# Antibody Fv design against PilZ

The target is the pilus assembly protein PilZ from Methylobacterium.

Target sequence, possibly a single domain: MLDRRHTGRRDLFRIGELHLPGTSYPLGCLVLDASETGALIEVGFSDVIPDQFRLTVTADALDRRCEVVRRKKRTLGVTFLA

Starting Fv, numbered sequentially along each chain: VH: EVQLVESGGGLVQPGGSLRLSCAASGFIFRNSIIHWVRQAPGKGLEWVASIKVRDGETSYADSVKGRFTISADTSKNTAYLQMNSLRAEDTAVYYCARSPYLDFLSGPGPNYWGQGTLVTVSS VL: DIQMTQSPSSLSASVGDRVTITCRASQSIDDDLAWYQQKPGKAPKLLIYSASYLKSGVPSRFSGSRSGTDFTLTISSLQPEDFATYYCQQSYSEPLTFGQGTKVEIK

Folding the sequences together gives this model.
């Protein structure tokens, strides 16, 4: 269950892409929730995801650098960097 | 680069007051939880207070509640700890630390720390 | 309040040794546990977050694991720069609480 104590969060299910340092091909993800400060994303079962990457969501024109701040199995909590 | 720079420490008599400052740069201040964590000489780390910068929500350890006040000024990217009614047991190095604020999760612990400022409460 | 019981309080080891430090939470904290390294006169430095994930830039000889409410920090081959005090810290609920620390010293 997502913690909803924080206002401004929306429950959105979007297809996103992770652009990892040192690779040219993106990894797919599911954006489970997002806000102006960050996102909750779900990644592939076997994906190895570093602490920082770029997240794009084409449908929303989202393109933000992210830092992973919490991990739980395939779910990552990320905060947007400046 | 991320920086947290504490200032305002010093020697003070019991019952006195001090105000600590934590100047922040290199991250989005509004998207942060700022913490004060102290360490008495030769002892471990003790959480003191936190503020969610975006909405101003604060929390305090029982040992300081009613005596200390945490605040933040987004126009200056600076957090403060106002310490009143100081006691000898408040003697410690006070660290400023930052956690990212996440709208949909419990706050993670600090990911960056300042270098600390020493507060000595002694007659 | 959630108590974090850390052991041992100190240990002596040689360069190259495998070092294990444990931390027990007084109740379930999910994976909301971090490990910090602190050298004398310096601020704590985040090593591991979410119980088992290395912070960027931390050497791979550090690892973290969880079994229920028991958490372990392991240094697979101790290096000279690893002599420091290590703290666990839970962020599941306020007040945020730290273990008492483990000082790792030169044998």

All structures and effects on binding are computational calls, drawn from a prediction model's view of the interface rather than from measurement.

## Step 1: heavy-chain L102V

Heavy-chain Leu102, in CDR-H3, rests against the target's Thr79 and is swapped for the shorter valine. Predicted affinity increases, and this design becomes the template for further swaps.

Val102 keeps Thr79 and adds target Gly38. Nearby, heavy-chain Asp103 gains a backbone hydrogen bond to target Thr37, and heavy-chain Phe104 reaches target Ser35. The shorter side chain probably lets the loop settle closer.

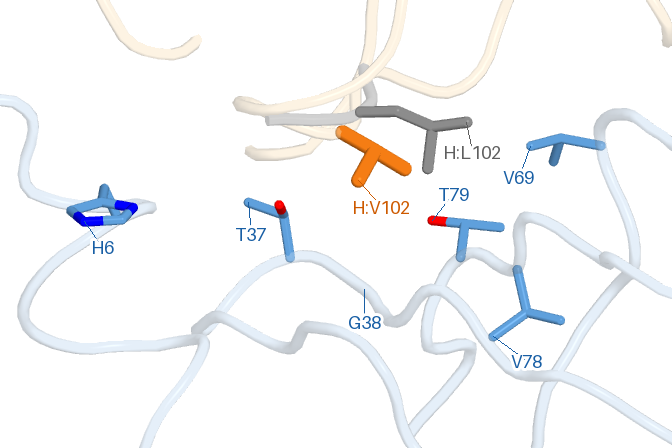
Heavy-chain L102V beside target Thr37, Gly38 and Thr79, with the old side chain gray, the new one orange and target residues blue. Throughout, dashed lines are the polar contacts of just the one model drawn; the discussion ignores those that don't recur across predictions.

## Step 2: heavy-chain I28T

In CDR-H1, heavy-chain Ile28 touches the target's Leu81. Swapping it for threonine leaves predicted affinity about the same, so the template keeps isoleucine.

Thr28 forms a hydrogen bond to the backbone of target Ala82. Threonine is branched like isoleucine, and its polar contact may offset the nonpolar packing it gives up.

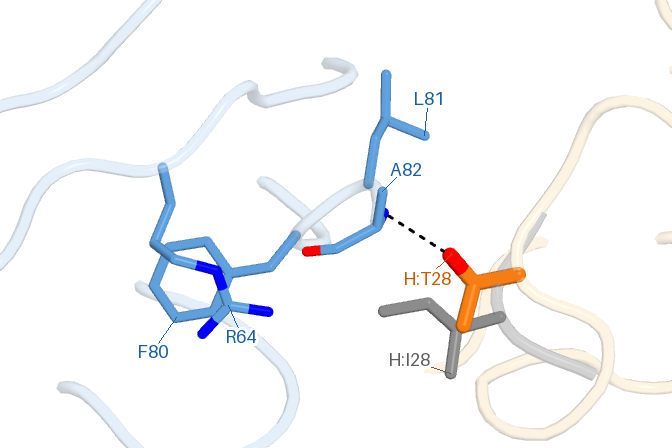
Heavy-chain I28T near target Phe80, Leu81 and Ala82.

## Step 3: heavy-chain P100I

Isoleucine replaces heavy-chain Pro100, a CDR-H3 residue lying against the target's Val69 and Thr79. The variant is expected to be a much weaker binder and is set aside.

The complex is not modelled with confidence, so its contacts cannot be read. One possibility is that the space beside Val69 and Thr79 is too tight for a larger, branched side chain.

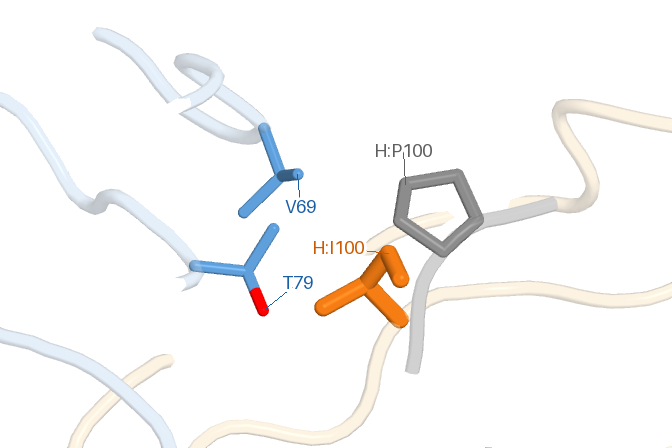
Heavy-chain P100I with target Val69 and Thr79.

## Step 4: heavy-chain N31S

Heavy-chain Asn31, in CDR-H1, sits against the target's Thr37 and is shortened to serine. The predicted effect is negative, and asparagine stays.

Ser31 only grazes Thr37. Although still polar, it appears too short to cover the surface that asparagine reaches.

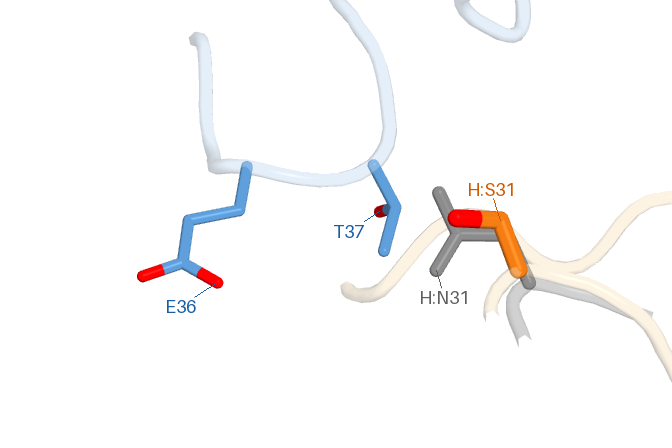
Heavy-chain N31S next to target Glu36 and Thr37.

## Step 5: light-chain D30N

Light-chain Asp30, in CDR-L1, forms a salt bridge with the target's Lys72. With neutral asparagine in its place, predicted affinity holds roughly level, and the template is unchanged.

Asn30 has no lasting contact with the target, while light-chain Ser56 gains a hydrogen bond to the backbone of target Asp51. The salt bridge may be worth little, as is common for ion pairs exposed to water, or the new bond may compensate.

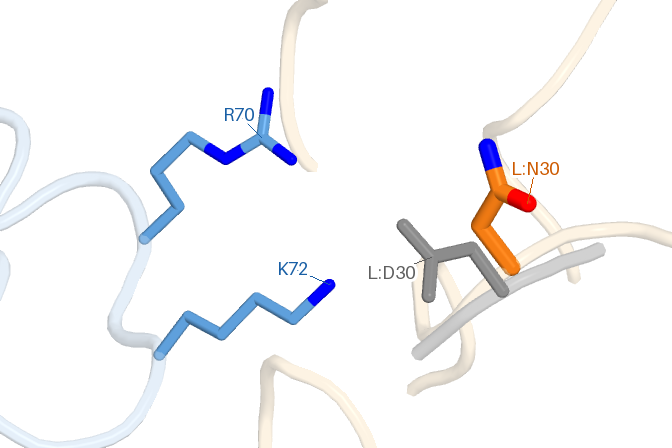
Light-chain D30N with target Arg70 and Lys72.

## Step 6: heavy-chain P108W

This swap puts tryptophan in place of heavy-chain Pro108, which contacts the target's Val69 from CDR-H3. The two designs are comparable by the score, and the swap is not adopted.

Trp108 touches target Arg70 as well as Val69. The wider contact brings no clear predicted benefit, perhaps because accommodating the large ring has a cost of its own.

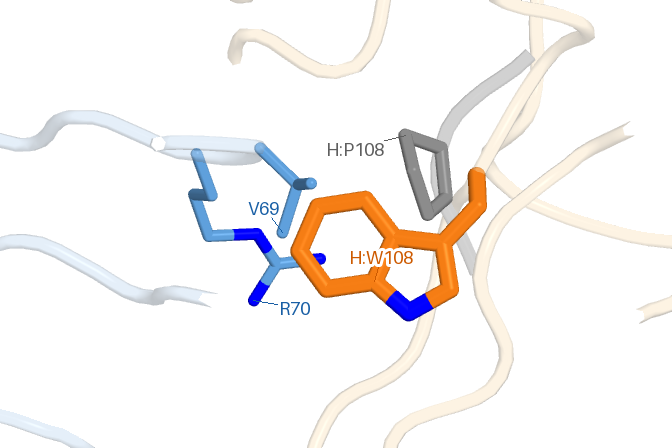
Heavy-chain P108W alongside target Val69 and Arg70.

## Step 7: light-chain Y53R

Light-chain Tyr53, in CDR-L2, lies against the target's Arg71. Changing it to arginine is expected to reduce affinity, so tyrosine remains.

The variant's placement is too uncertain to assign contacts. Charge repulsion is a plausible cause, since the swap brings a positive side chain near target Arg71 and Lys73.

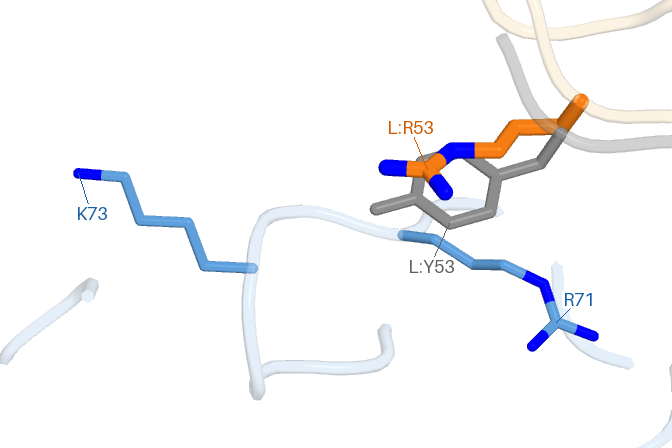
Light-chain Y53R near target Arg71 and Lys73.

## Step 8: heavy-chain F104Y

Heavy-chain Phe104, in CDR-H3, nestles among the target's Asp33, Ala34, Ser35, Gly38, Ala39 and Leu40. Tyrosine adds just a hydroxyl to its ring. Predicted affinity decreases, and the template keeps phenylalanine.

No reliable binding geometry emerges for the variant. The ring's close surroundings may leave the hydroxyl without room, or without a partner to replace the water it sheds.

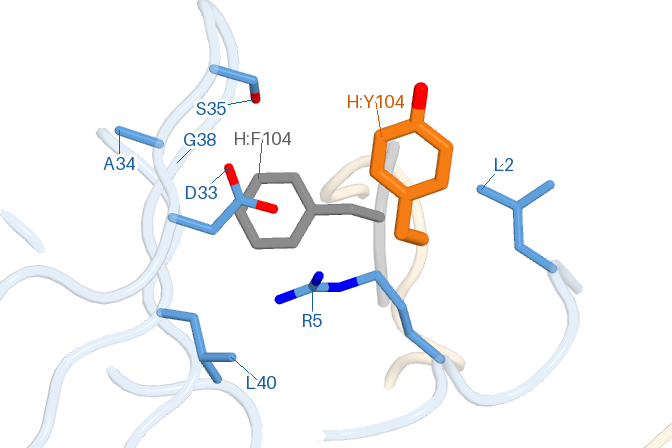
Heavy-chain F104Y among target Asp33, Ala34, Ser35, Gly38 and Leu40.

## Step 9: heavy-chain P108I

Heavy-chain Pro108, still resting on the target's Val69, is now swapped for isoleucine. The result is expected to be a much stronger binder and becomes the template.

Ile108 contacts the same valine, and heavy-chain Ser106 gains a backbone hydrogen bond to target Arg70. Removing proline may free the loop to make that bond, but tryptophan also removes proline without a predicted gain. The fit of a compact aliphatic side chain against Val69 therefore probably matters too.

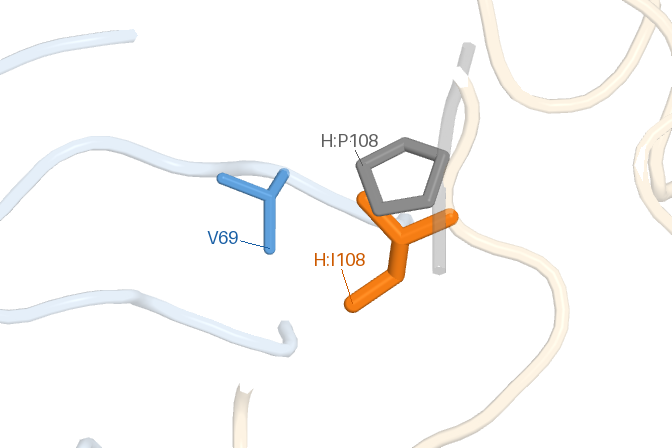
Heavy-chain P108I beside target Val69.

## Step 10: heavy-chain P100A

Alanine replaces heavy-chain Pro100 at its contact with the target's Val69 and Thr79. This swap is expected to enhance affinity and is carried into the template.

Ala100 keeps both contacts while the polar network shifts. Target Glu67 gains a salt bridge with heavy-chain Arg98 and a hydrogen bond with heavy-chain Asn111, losing its bond to heavy-chain Tyr112. Light-chain Lys55 gains a salt bridge with target Asp51. Taken with P100I, this suggests that the site needs a small residue, and that alanine lets the loop adjust without crowding it.

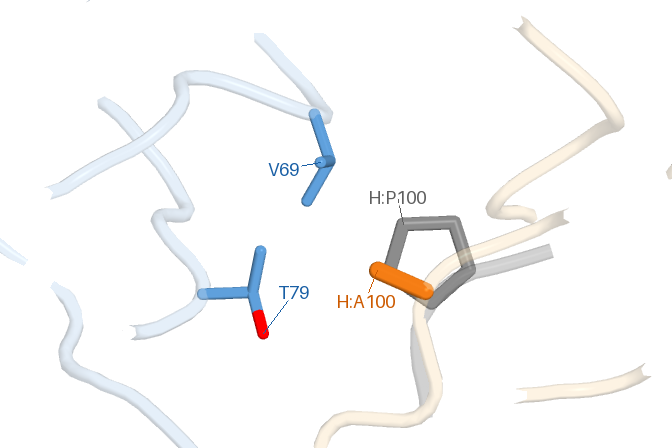
Heavy-chain P100A with target Val69 and Thr79.

## Step 11: light-chain Y53G

In the current template, light-chain Tyr53 touches the target's Arg71 and hydrogen-bonds to the backbone of its Lys73. Glycine removes the side chain altogether. Predicted affinity shows no clear change, and the template stands.

Gly53 makes only faint contact with Arg71. Target Glu67 also trades heavy-chain Arg98 and Asn111 for heavy-chain Tyr112, so that particular network seems replaceable. The ring at position 53 looks dispensable, which suggests that Y53R suffers from the arginine it introduces.

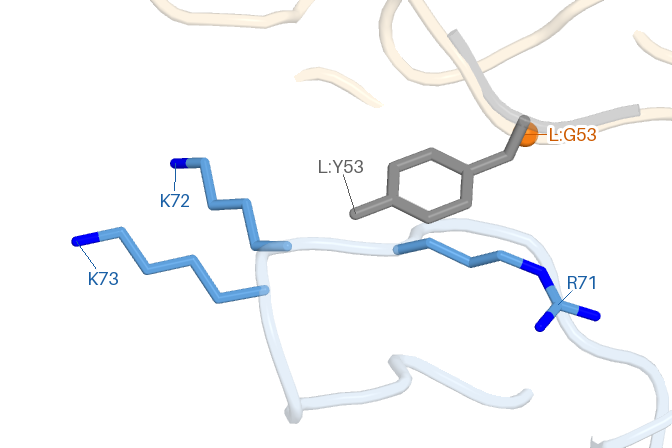
Light-chain Y53G near target Arg71, Lys72 and Lys73.

## Step 12: heavy-chain I28G

Heavy-chain Ile28, now lying against the target's Leu81 and Ala82, is cut back to glycine. The predicted effect is strongly negative, and the swap is dropped.

Gly28 holds no stable contact. Target Asp51 loses its salt bridge with light-chain Lys55 and the bond from its backbone to light-chain Ser56, while target Glu67 exchanges heavy-chain Asn111 for Tyr112. Since threonine is tolerated in an earlier template, the position probably needs a side chain that reaches the target. Glycine may also loosen CDR-H1.

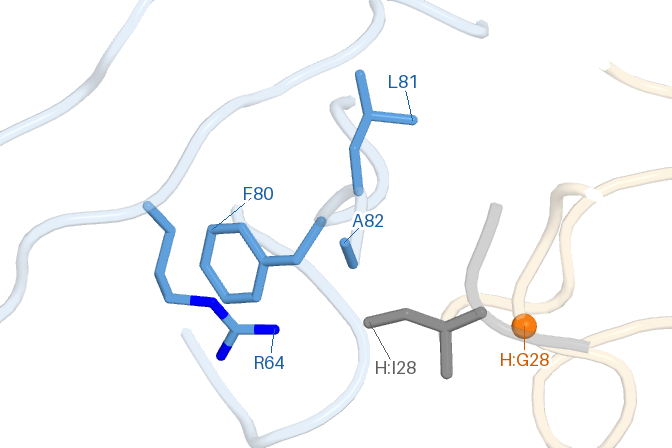
Heavy-chain I28G next to target Phe80, Leu81 and Ala82.

## Step 13: heavy-chain I108G

Glycine takes the place of heavy-chain Ile108, which leans on the target's Val69. The variant is inferior by the score, so isoleucine is retained.

Gly108 no longer engages the target consistently, and heavy-chain Val102 loses contact with target Thr37. A salt bridge gained between light-chain Asp32 and target Arg70 apparently does not compensate. This supports the idea that isoleucine contributes through packing, beyond simply replacing proline.

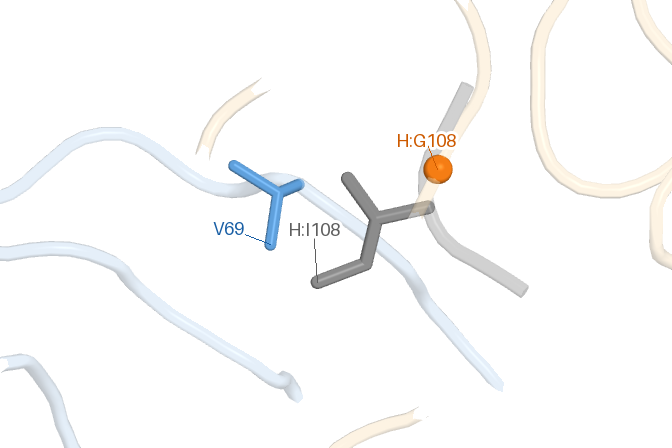
Heavy-chain I108G with target Val69.

## Step 14: heavy-chain L105W

Heavy-chain Leu105, in CDR-H3, sits over the target's Gly77 and is enlarged to tryptophan. Predicted affinity decreases sharply, and leucine stays.

Trp105 touches target Leu40 in addition to Gly77. However, heavy-chain Val102 loses target Thr37, and heavy-chain Ser106 loses its backbone hydrogen bond to target Arg70. The bulky ring likely gains its extra contact by displacing the loop on either side.

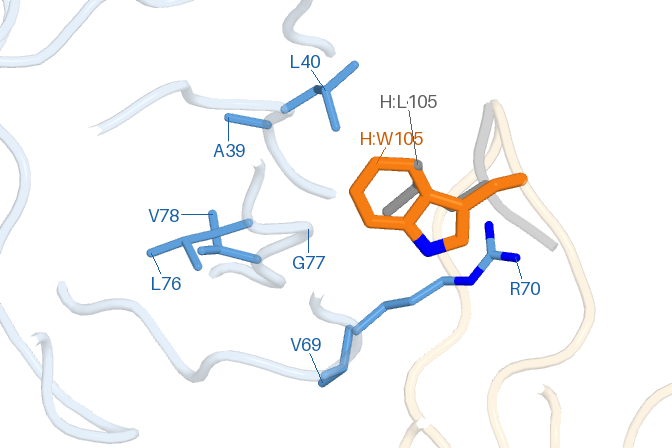
Heavy-chain L105W among target Leu40, Arg70 and Gly77.

## Step 15: heavy-chain N31E

Heavy-chain Asn31, in contact with the target's Thr37, becomes the longer, negatively charged glutamate. This is expected to reduce affinity greatly, and the template is left as it is.

Glu31 still touches Thr37, but that threonine loses its packing with heavy-chain Val102 and its bond to the backbone of heavy-chain Asp103. Elsewhere, heavy-chain Leu105 picks up target Leu40, and target Glu67 switches from heavy-chain Asn111 to Tyr112. Repulsion from nearby target Glu36 may be disturbing the fit around Thr37.

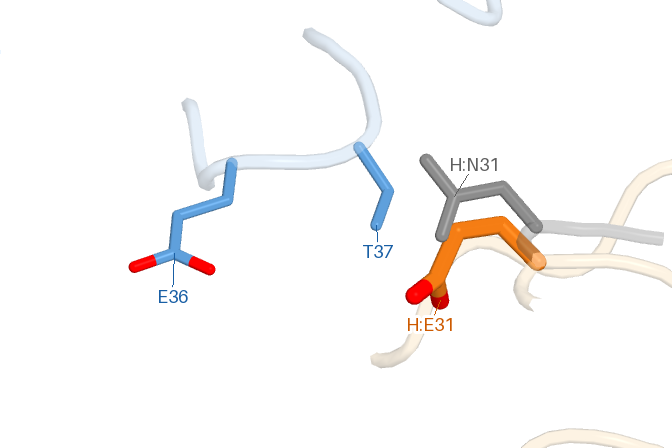
Heavy-chain N31E beside target Glu36 and Thr37.

## The design with heavy-chain P100A+L102V+P108I

The best design overall is the template from step 10, carrying heavy-chain P100A+L102V+P108I with the light chain unchanged. It is expected to be a much stronger binder than the starting Fv, and its interface is modelled with confidence.

Final sequence: VH: EVQLVESGGGLVQPGGSLRLSCAASGFIFRNSIIHWVRQAPGKGLEWVASIKVRDGETSYADSVKGRFTISADTSKNTAYLQMNSLRAEDTAVYYCARSAYVDFLSGIGPNYWGQGTLVTVSS VL: DIQMTQSPSSLSASVGDRVTITCRASQSIDDDLAWYQQKPGKAPKLLIYSASYLKSGVPSRFSGSRSGTDFTLTISSLQPEDFATYYCQQSYSEPLTFGQGTKVEIK

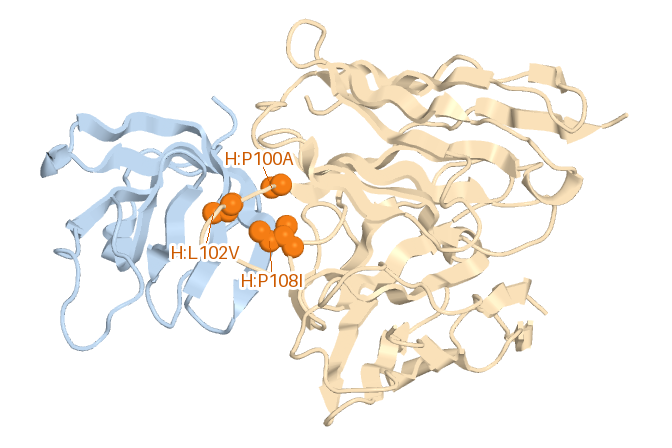
The whole final complex, with the target pale blue, the binder pale orange and the side chains of heavy-chain P100A+L102V+P108I as orange spheres.

## What PilZ wants from a binder

The predictions favor a closely fitted CDR-H3 with carefully sized nonpolar side chains. On the heavy chain, that means a small alanine at 100 against target Val69 and Thr79, a short valine at 102 against target Thr37, Gly38 and Thr79, and isoleucine at 108 against target Val69. Heavy-chain Phe104 and Leu105 are best retained, as are the loop's backbone hydrogen bonds to target Thr37 and Arg70, which accompany predicted gains. In CDR-H1, they favor a side chain at 28 that reaches target Leu81 or Ala82, and neutral asparagine at 31.

Light-chain Tyr49, Ser50, Lys55 and Ser56 cover the region around target Asp51 and Arg71 in the model, though no swap tests them. Light-chain Asp30 and Tyr53 appear less critical, tolerating asparagine and glycine respectively.

The predictions argue against extra bulk at heavy-chain 100 or 105, a ring hydroxyl at heavy-chain 104, glycine at heavy-chain 28 or 108, and serine at heavy-chain 31. They also disfavor placing like charges together, as with glutamate at heavy-chain 31 near target Glu36, or arginine at light-chain 53 near target Arg71 and Lys73.